Biochemist: The target is 4a-hydroxytetrahydrobiopterin dehydratase from Sporocytophaga myxococcoides.

Target sequence: MWQEKENRLEQTFTFKNFSEAFAFMARVALLAEKMDHHPDWSNSWNKVQIQLTTHSAGNRITEKDRKLAEAIDRLIN

Starting minibinder: DSEEEELEEALGNPELARRIIEESVEIMKEEDPKAAEEIREIFKELPRDSEEFRKLLKMAIRFLRAYEASQ

Backbone model:
Amino acid sequence: MWQEKENRLEQTFTFKNFSEAFAFMARVALLAEKMDHHPDWSNSWNKVQIQLTTHSAGNRITEKDRKLAEAIDRLIN
Amino acid sequence: DSEEEELEEALGNPELARRIIEESVEIMKEEDPKAAEEIREIFKELPRDSEEFRKLLKMAIRFLRAYEASQ
């Protein structure tokens, strides 16, 4: 579930292994490219942390962030 | 350091980037062939000058280095 913290939507995803985390990140990368909205993210082996904010709007949460979060949720549900 | 140097070299050398991607995909097929194939197709879809391509290529390099270190 996405948590709203200080002008960011944030969630950490945990996978069985690096291969699944990598595949997930690749899918998110394609979504970000298609939607022209790019997350801040990090990966530590089987974990992926994603943070969404709109830098051009002064680092605040916009509808672009919410739509990308919804698209990301559909990858895992 | 040497990971960033390898990334920059691969970004400027399409054949090297292709080899890195293919090697990482082949190793991943051993554990998850469906994920490996999906990653291969996604690399084809991403613009080579995109930030996302750069990030994924860096992950492929890290994956290969970790795999080699575990052998």

Every structure and change in binding discussed here is computed rather than measured.

The first candidate changes binder Arg48 to Lys. What does that arginine touch?

Structural biologist: It sits in a loop and has no lasting contact with the target. With lysine, predicted binding is about the same. The new side chain finds no partner either, which probably explains the indifference. The starting design remains the parent, the one we build on.

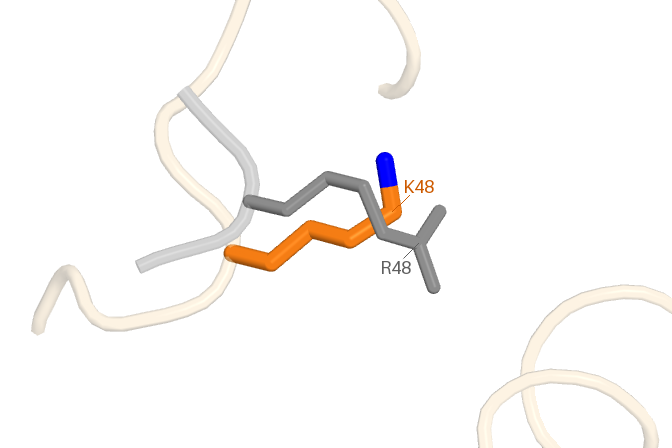
Binder Arg48 to Lys, with the old side chain gray and the new one orange; target residues, otherwise blue, are too distant to appear. Here and below, any dashes link polar atoms that lie close in one sampled model; the text goes by what most predictions agree on, which may be fewer bonds.

Biochemist: What about Glu45 to Leu?

Structural biologist: Glu45, in the binder's third helix, only grazes target Leu30. The mutation leaves predicted binding essentially unchanged. Leucine does settle against Leu30, but that extra hydrophobic contact seems to be worth little, and the parent stays.

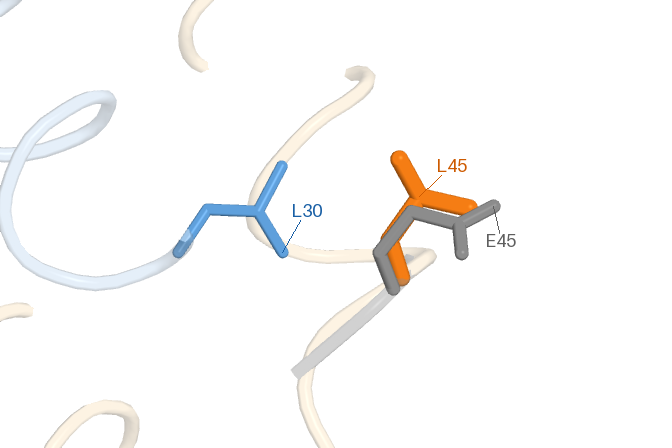
Binder Glu45 to Leu, beside target Leu30.

Biochemist: And its neighbour, Leu46 to Lys?

Structural biologist: This loop leucine rests against target Ala29, Leu30 and Glu33. Lysine is predicted to destabilize the complex. It forms a salt bridge with Glu33 but gives up the packing, suggesting that a charge pair cannot replace nonpolar contact here.

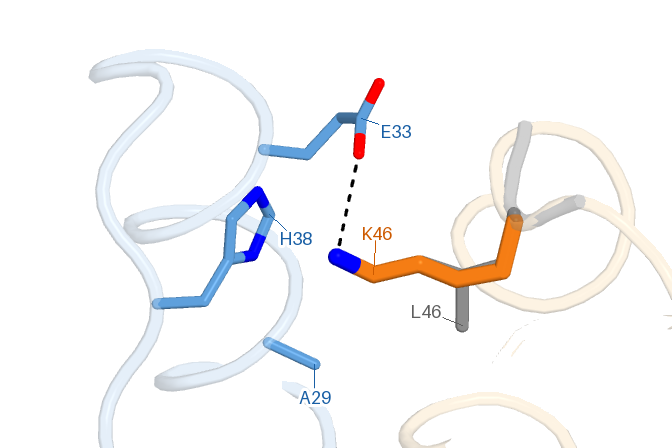
Binder Leu46 to Lys near target Ala29, Glu33 and His38, with the old binder overlaid on the new pose.

Biochemist: What happens with Glu31 to Asp?

Structural biologist: Glu31, in the second helix, lightly brushes target Asn17 and Ser19. Predicted binding hardly moves. The shorter aspartate makes no persistent contact, but in this parent there is apparently little to lose. Glutamate stays.

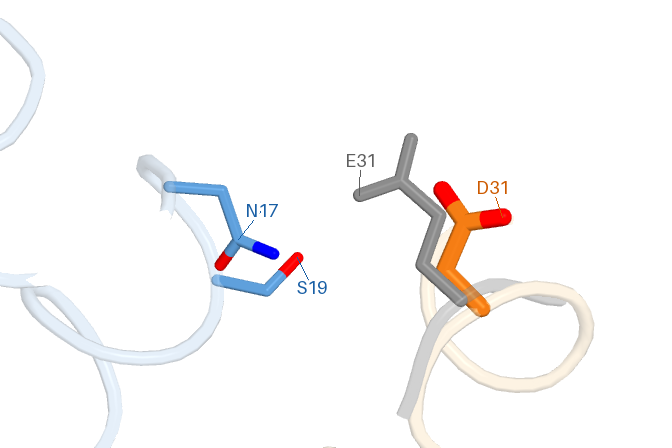
Binder Glu31 to Asp, near target Asn17 and Ser19.

Biochemist: How does Glu52 to Met fare?

Structural biologist: Glu52, in the fourth helix, lies against target Ala29, Ala32 and His38, hydrogen-bonds to that histidine, and sits near the like charge of target Glu33. Methionine is predicted to stabilize the complex. It keeps those packing partners and adds target Glu33, Pro39 and Trp41. Broader packing and relief from repulsion probably outweigh the lost hydrogen bond. This candidate becomes the parent.

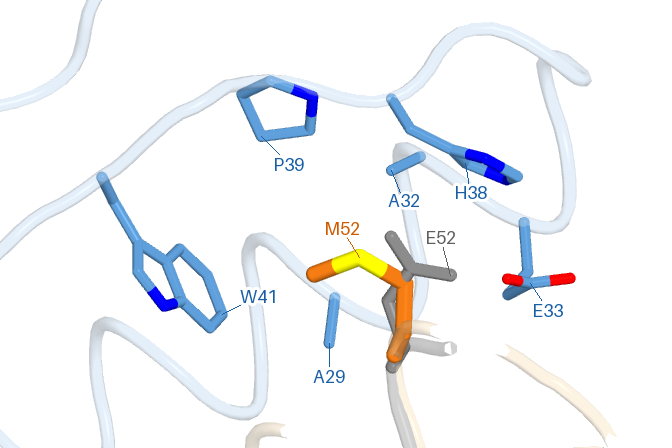
Binder Glu52 to Met, among target Ala29, Ala32, Glu33, His38, Pro39 and Trp41.

Biochemist: What does Ile42 to Gln do?

Structural biologist: From the third helix, Ile42 contacts target Ala26, Arg27 and Leu30. Predicted binding is much weaker with glutamine. It reaches the same three residues, so the likely trouble is chemical: a polar amide is costly to bury against a largely nonpolar surface. Isoleucine is retained.

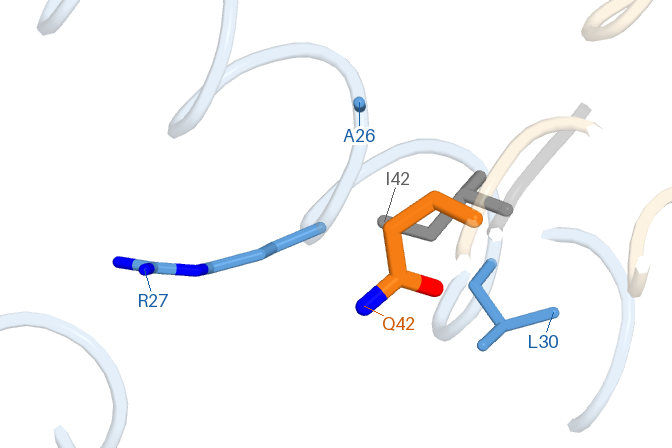
Binder Ile42 to Gln, with target Ala26, Arg27 and Leu30.

Biochemist: And Lys55 to Arg?

Structural biologist: Lys55, in the fourth helix, hydrogen-bonds to the backbone of target Pro39 and leans on target Trp41. Predicted binding becomes much stronger, making this the new parent. Arginine has the same contacts, so they alone don't explain the gain, though its flat guanidinium group may suit the tryptophan ring better. Elsewhere, binder Glu31 trades a hydrogen bond to target Asn17 for one to the backbone of target Ser19, which binder Ala35 now touches too.

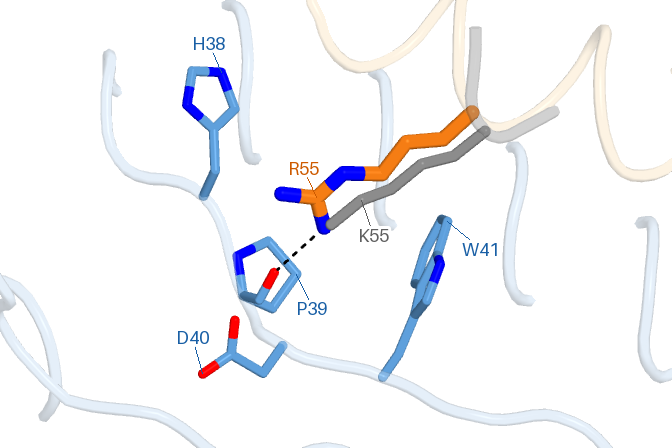
Binder Lys55 to Arg, beside target His38, Pro39, Asp40 and Trp41.

Biochemist: What comes of Glu45 to Trp?

Structural biologist: In this parent, Glu45 rests on target Leu30. Tryptophan is predicted to destabilize the complex greatly. It touches target Leu30, Glu33 and Lys34, but binder Glu31 and Ala35 lose contacts around target Asn17 and Ser19. Since leucine is tolerated here in the starting design, the ring's bulk may be what disturbs the fit.

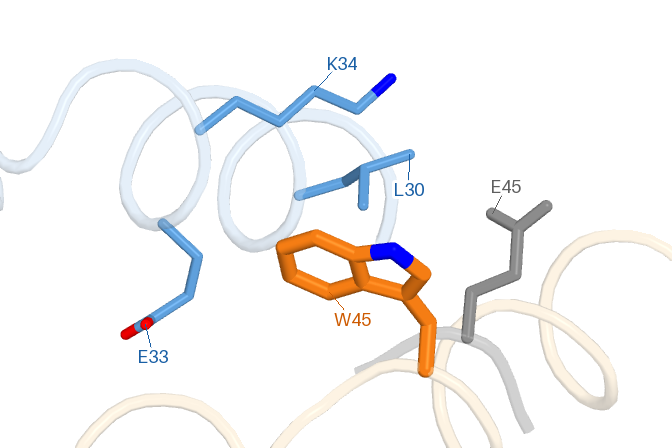
Binder Glu45 to Trp, with target Leu30, Glu33 and Lys34.

Biochemist: How about Glu31 to Ala?

Structural biologist: By now Glu31 lies against target Asn17 and hydrogen-bonds to both the backbone and side chain of target Ser19. Alanine gives weaker predicted binding and holds no steady contact. The lost bonds are the likely cost; the neutral aspartate mutation belongs to a parent that lacks them.

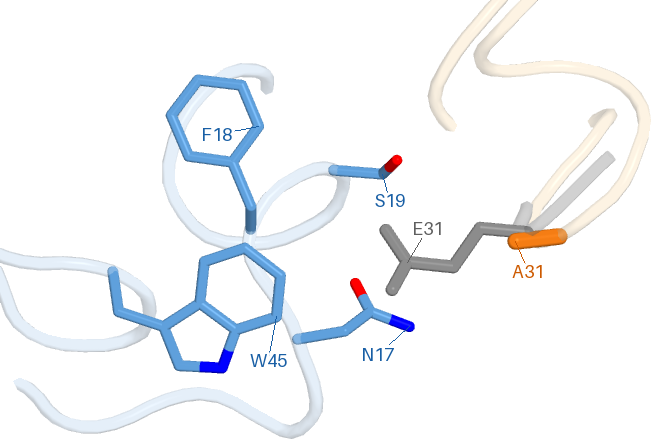
Binder Glu31 to Ala, near target Asn17, Phe18, Ser19 and Trp45.

Biochemist: What follows from Met28 to Lys?

Structural biologist: Met28, in the second helix, meets target Ser19 and Phe22. There is no appreciable change in predicted binding. Lysine hydrogen-bonds to Ser19 and forms a salt bridge with target Glu20, while the methionine packing and some contacts of binder Glu31 and Ala35 disappear. Gains and losses plausibly cancel, and the parent keeps methionine.

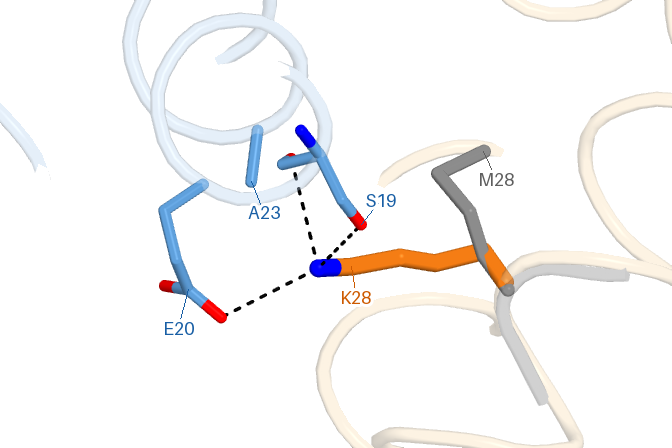
Binder Met28 to Lys near target Ser19, Glu20 and Ala23, with the old binder overlaid on the new pose.

Biochemist: And Leu46 to Arg?

Structural biologist: Leu46 still covers target Ala29, Leu30 and Glu33. With arginine, predicted binding is far weaker. The side chain finds no stable partner, even in Glu33, and the binder shifts on the target. As with lysine, losing the leucine's nonpolar fit is the probable cause.

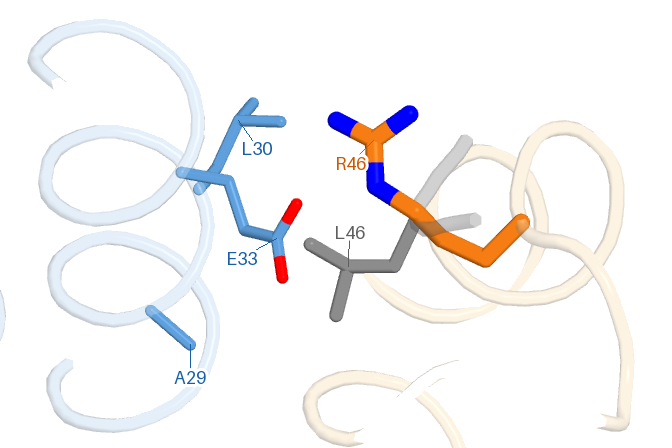
Binder Leu46 to Arg, with target Ala29, Leu30 and Glu33.

Biochemist: What is the effect of Leu56 to Ile?

Structural biologist: Leu56, in the fourth helix, nestles among target Phe22, Ala26, Ala29 and Trp41. The swap is predicted to destabilize the complex. Isoleucine keeps those partners and adds target Met25, but other contacts go, including that of binder Phe43 with Phe22. Branching closer to the backbone may unsettle the surrounding packing.

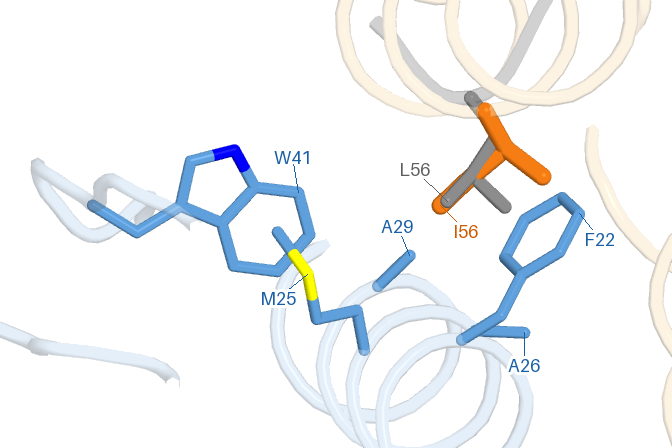
Binder Leu56 to Ile, among target Phe22, Met25, Ala26, Ala29 and Trp41.

Biochemist: What about Asp32 to Gln?

Structural biologist: This loop aspartate lies against target Glu20, another negative charge. Predicted binding is weaker with glutamine. It contacts target Asn17 and Ser19, while binder Glu31 loses its hold on both. Displacing that neighbour may cost more than removing the repulsion saves.

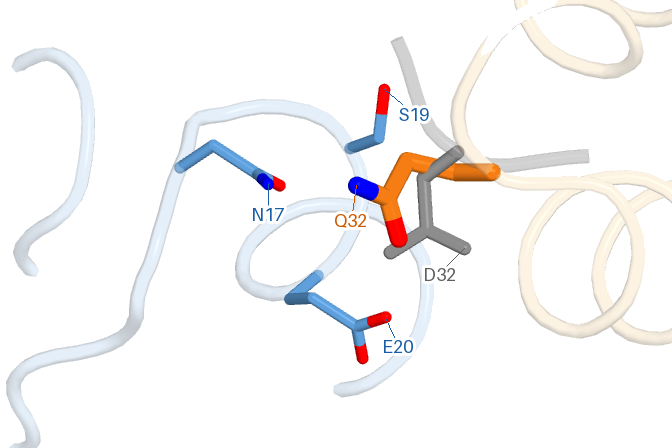
Binder Asp32 to Gln, near target Asn17, Ser19 and Glu20.

Biochemist: And Asp32 to Arg?

Structural biologist: Starting from the same aspartate beside target Glu20, this candidate also has weaker predicted binding. Arginine forms a salt bridge with Glu20 and touches target Ser19, but approaches the positive charge of target Lys16. Binder Glu31 again loses its hydrogen bonds, a plausible common cause for both results. Aspartate stays.

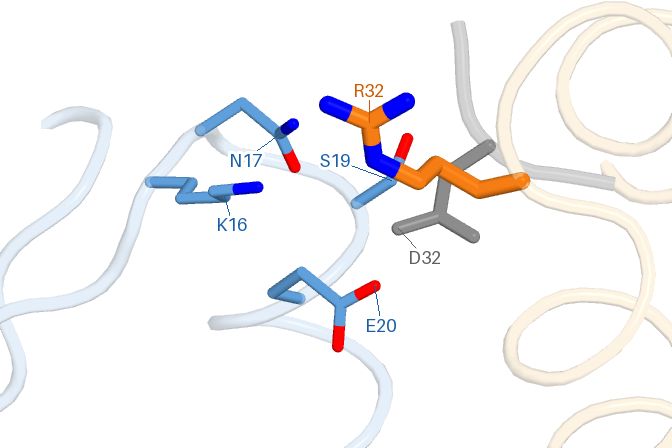
Binder Asp32 to Arg, near target Lys16, Asn17, Ser19 and Glu20.

Biochemist: How does Met52 to Val turn out?

Structural biologist: Met52 spans target Ala29, Ala32, Glu33, His38 and Trp41, and its backbone hydrogen-bonds to Glu33. Valine is predicted to destabilize the complex severely. Only the Ala29 and Trp41 contacts survive, so this position appears to need reach as well as hydrophobicity.

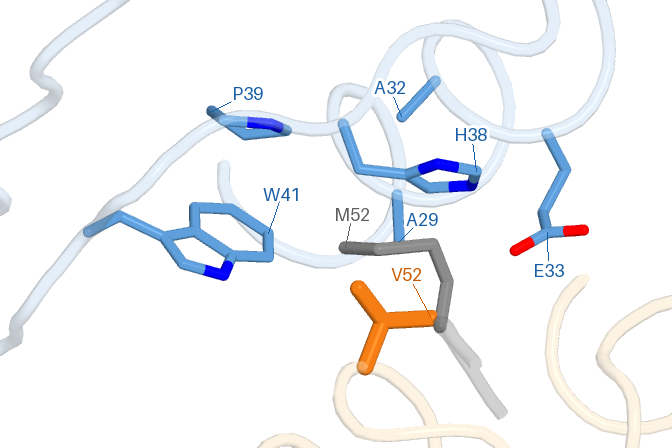
Binder Met52 to Val, among target Ala29, Ala32, Glu33, His38, Pro39 and Trp41.

Biochemist: What happens with Leu46 to Tyr?

Structural biologist: The parent's leucine sits on target Ala29, Leu30 and Glu33, and replacing it makes predicted binding much weaker. Tyrosine contacts target Ala29, Glu33 and His38, hydrogen-bonding to the histidine and the Ala29 backbone. However, the binder moves, and its Met28 and Glu31 lose contacts. The ring probably cannot fit without disturbing the rest of the interface.

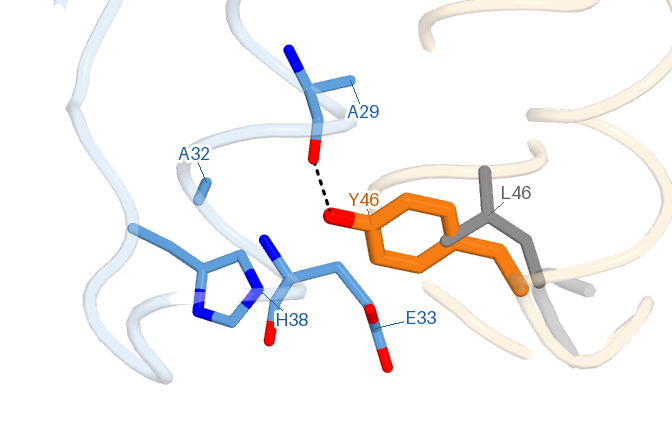
Binder Leu46 to Tyr near target Ala29, Ala32, Glu33 and His38, with the old binder overlaid on the new pose.

Biochemist: And Ala60 to Leu?

Structural biologist: Ala60, in the fourth helix, scarcely reaches target Phe22. Predicted binding is stronger with leucine. It presses against that ring, probably filling space that alanine leaves empty. Binder Leu56 also regains target Met25, although binder Met59 loses target Phe18. This mutation is kept.

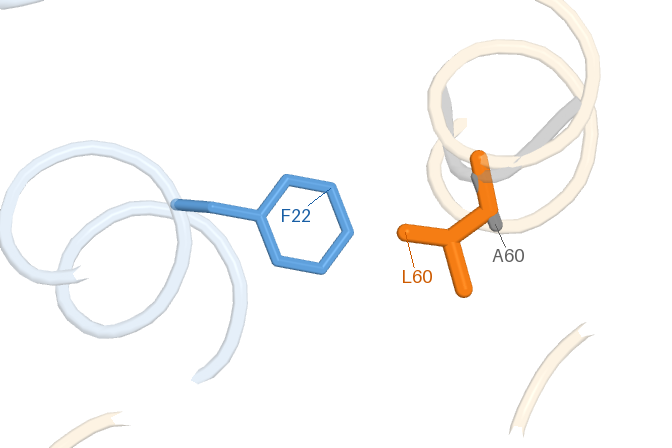
Binder Ala60 to Leu, beside target Phe22.

Biochemist: Which design comes out best overall?

Structural biologist: The one combining Glu52 to Met, Lys55 to Arg and Ala60 to Leu. Its predicted binding is much stronger than the starting design's, and its interface is modelled with confidence.

Final sequence: DSEEEELEEALGNPELARRIIEESVEIMKEEDPKAAEEIREIFKELPRDSEMFRRLLKMLIRFLRAYEASQ

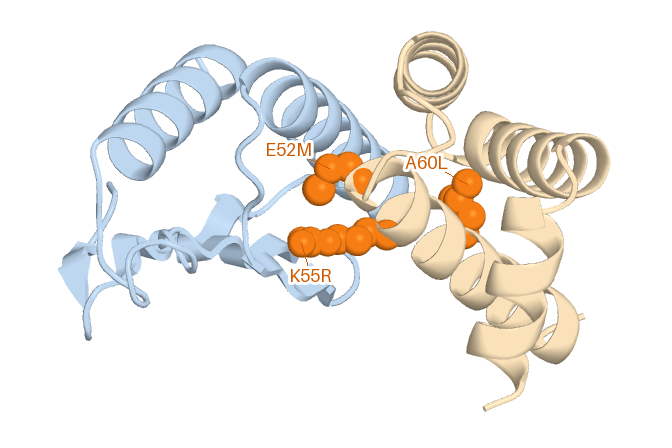
The whole final complex, with the target pale blue, the binder pale orange and side chains that differ from the start as orange spheres.

Biochemist: So what does this target want from a binder?

Structural biologist: The predictions favor well-fitted hydrophobic side chains along the target helix bearing Phe22, Met25, Ala26, Ala29 and Leu30. On the binder, that means Ile42, leucines at 46, 56 and 60, and a long, flexible methionine at 52 that extends to target His38 and Trp41. Binder Ile39, Phe43, Met59 and Phe63 add nonpolar contacts, though no candidate tests them.

Around that core, the predictions favor binder Arg55 against target Trp41 and the Pro39 backbone, and binder Glu31 hydrogen-bonded to target Ser19, with binder Asp32 left beside it. Binder positions 28 and 48 tolerate lysine, and 45 tolerates leucine, without predicted benefit.

They argue against polar or charged replacements at binder positions 42 and 46, large rings at 45 and 46, valine at 52 and isoleucine at 56. A new salt bridge or extra contact is no guarantee of stronger predicted binding, particularly when existing packing or hydrogen bonds are lost along the way.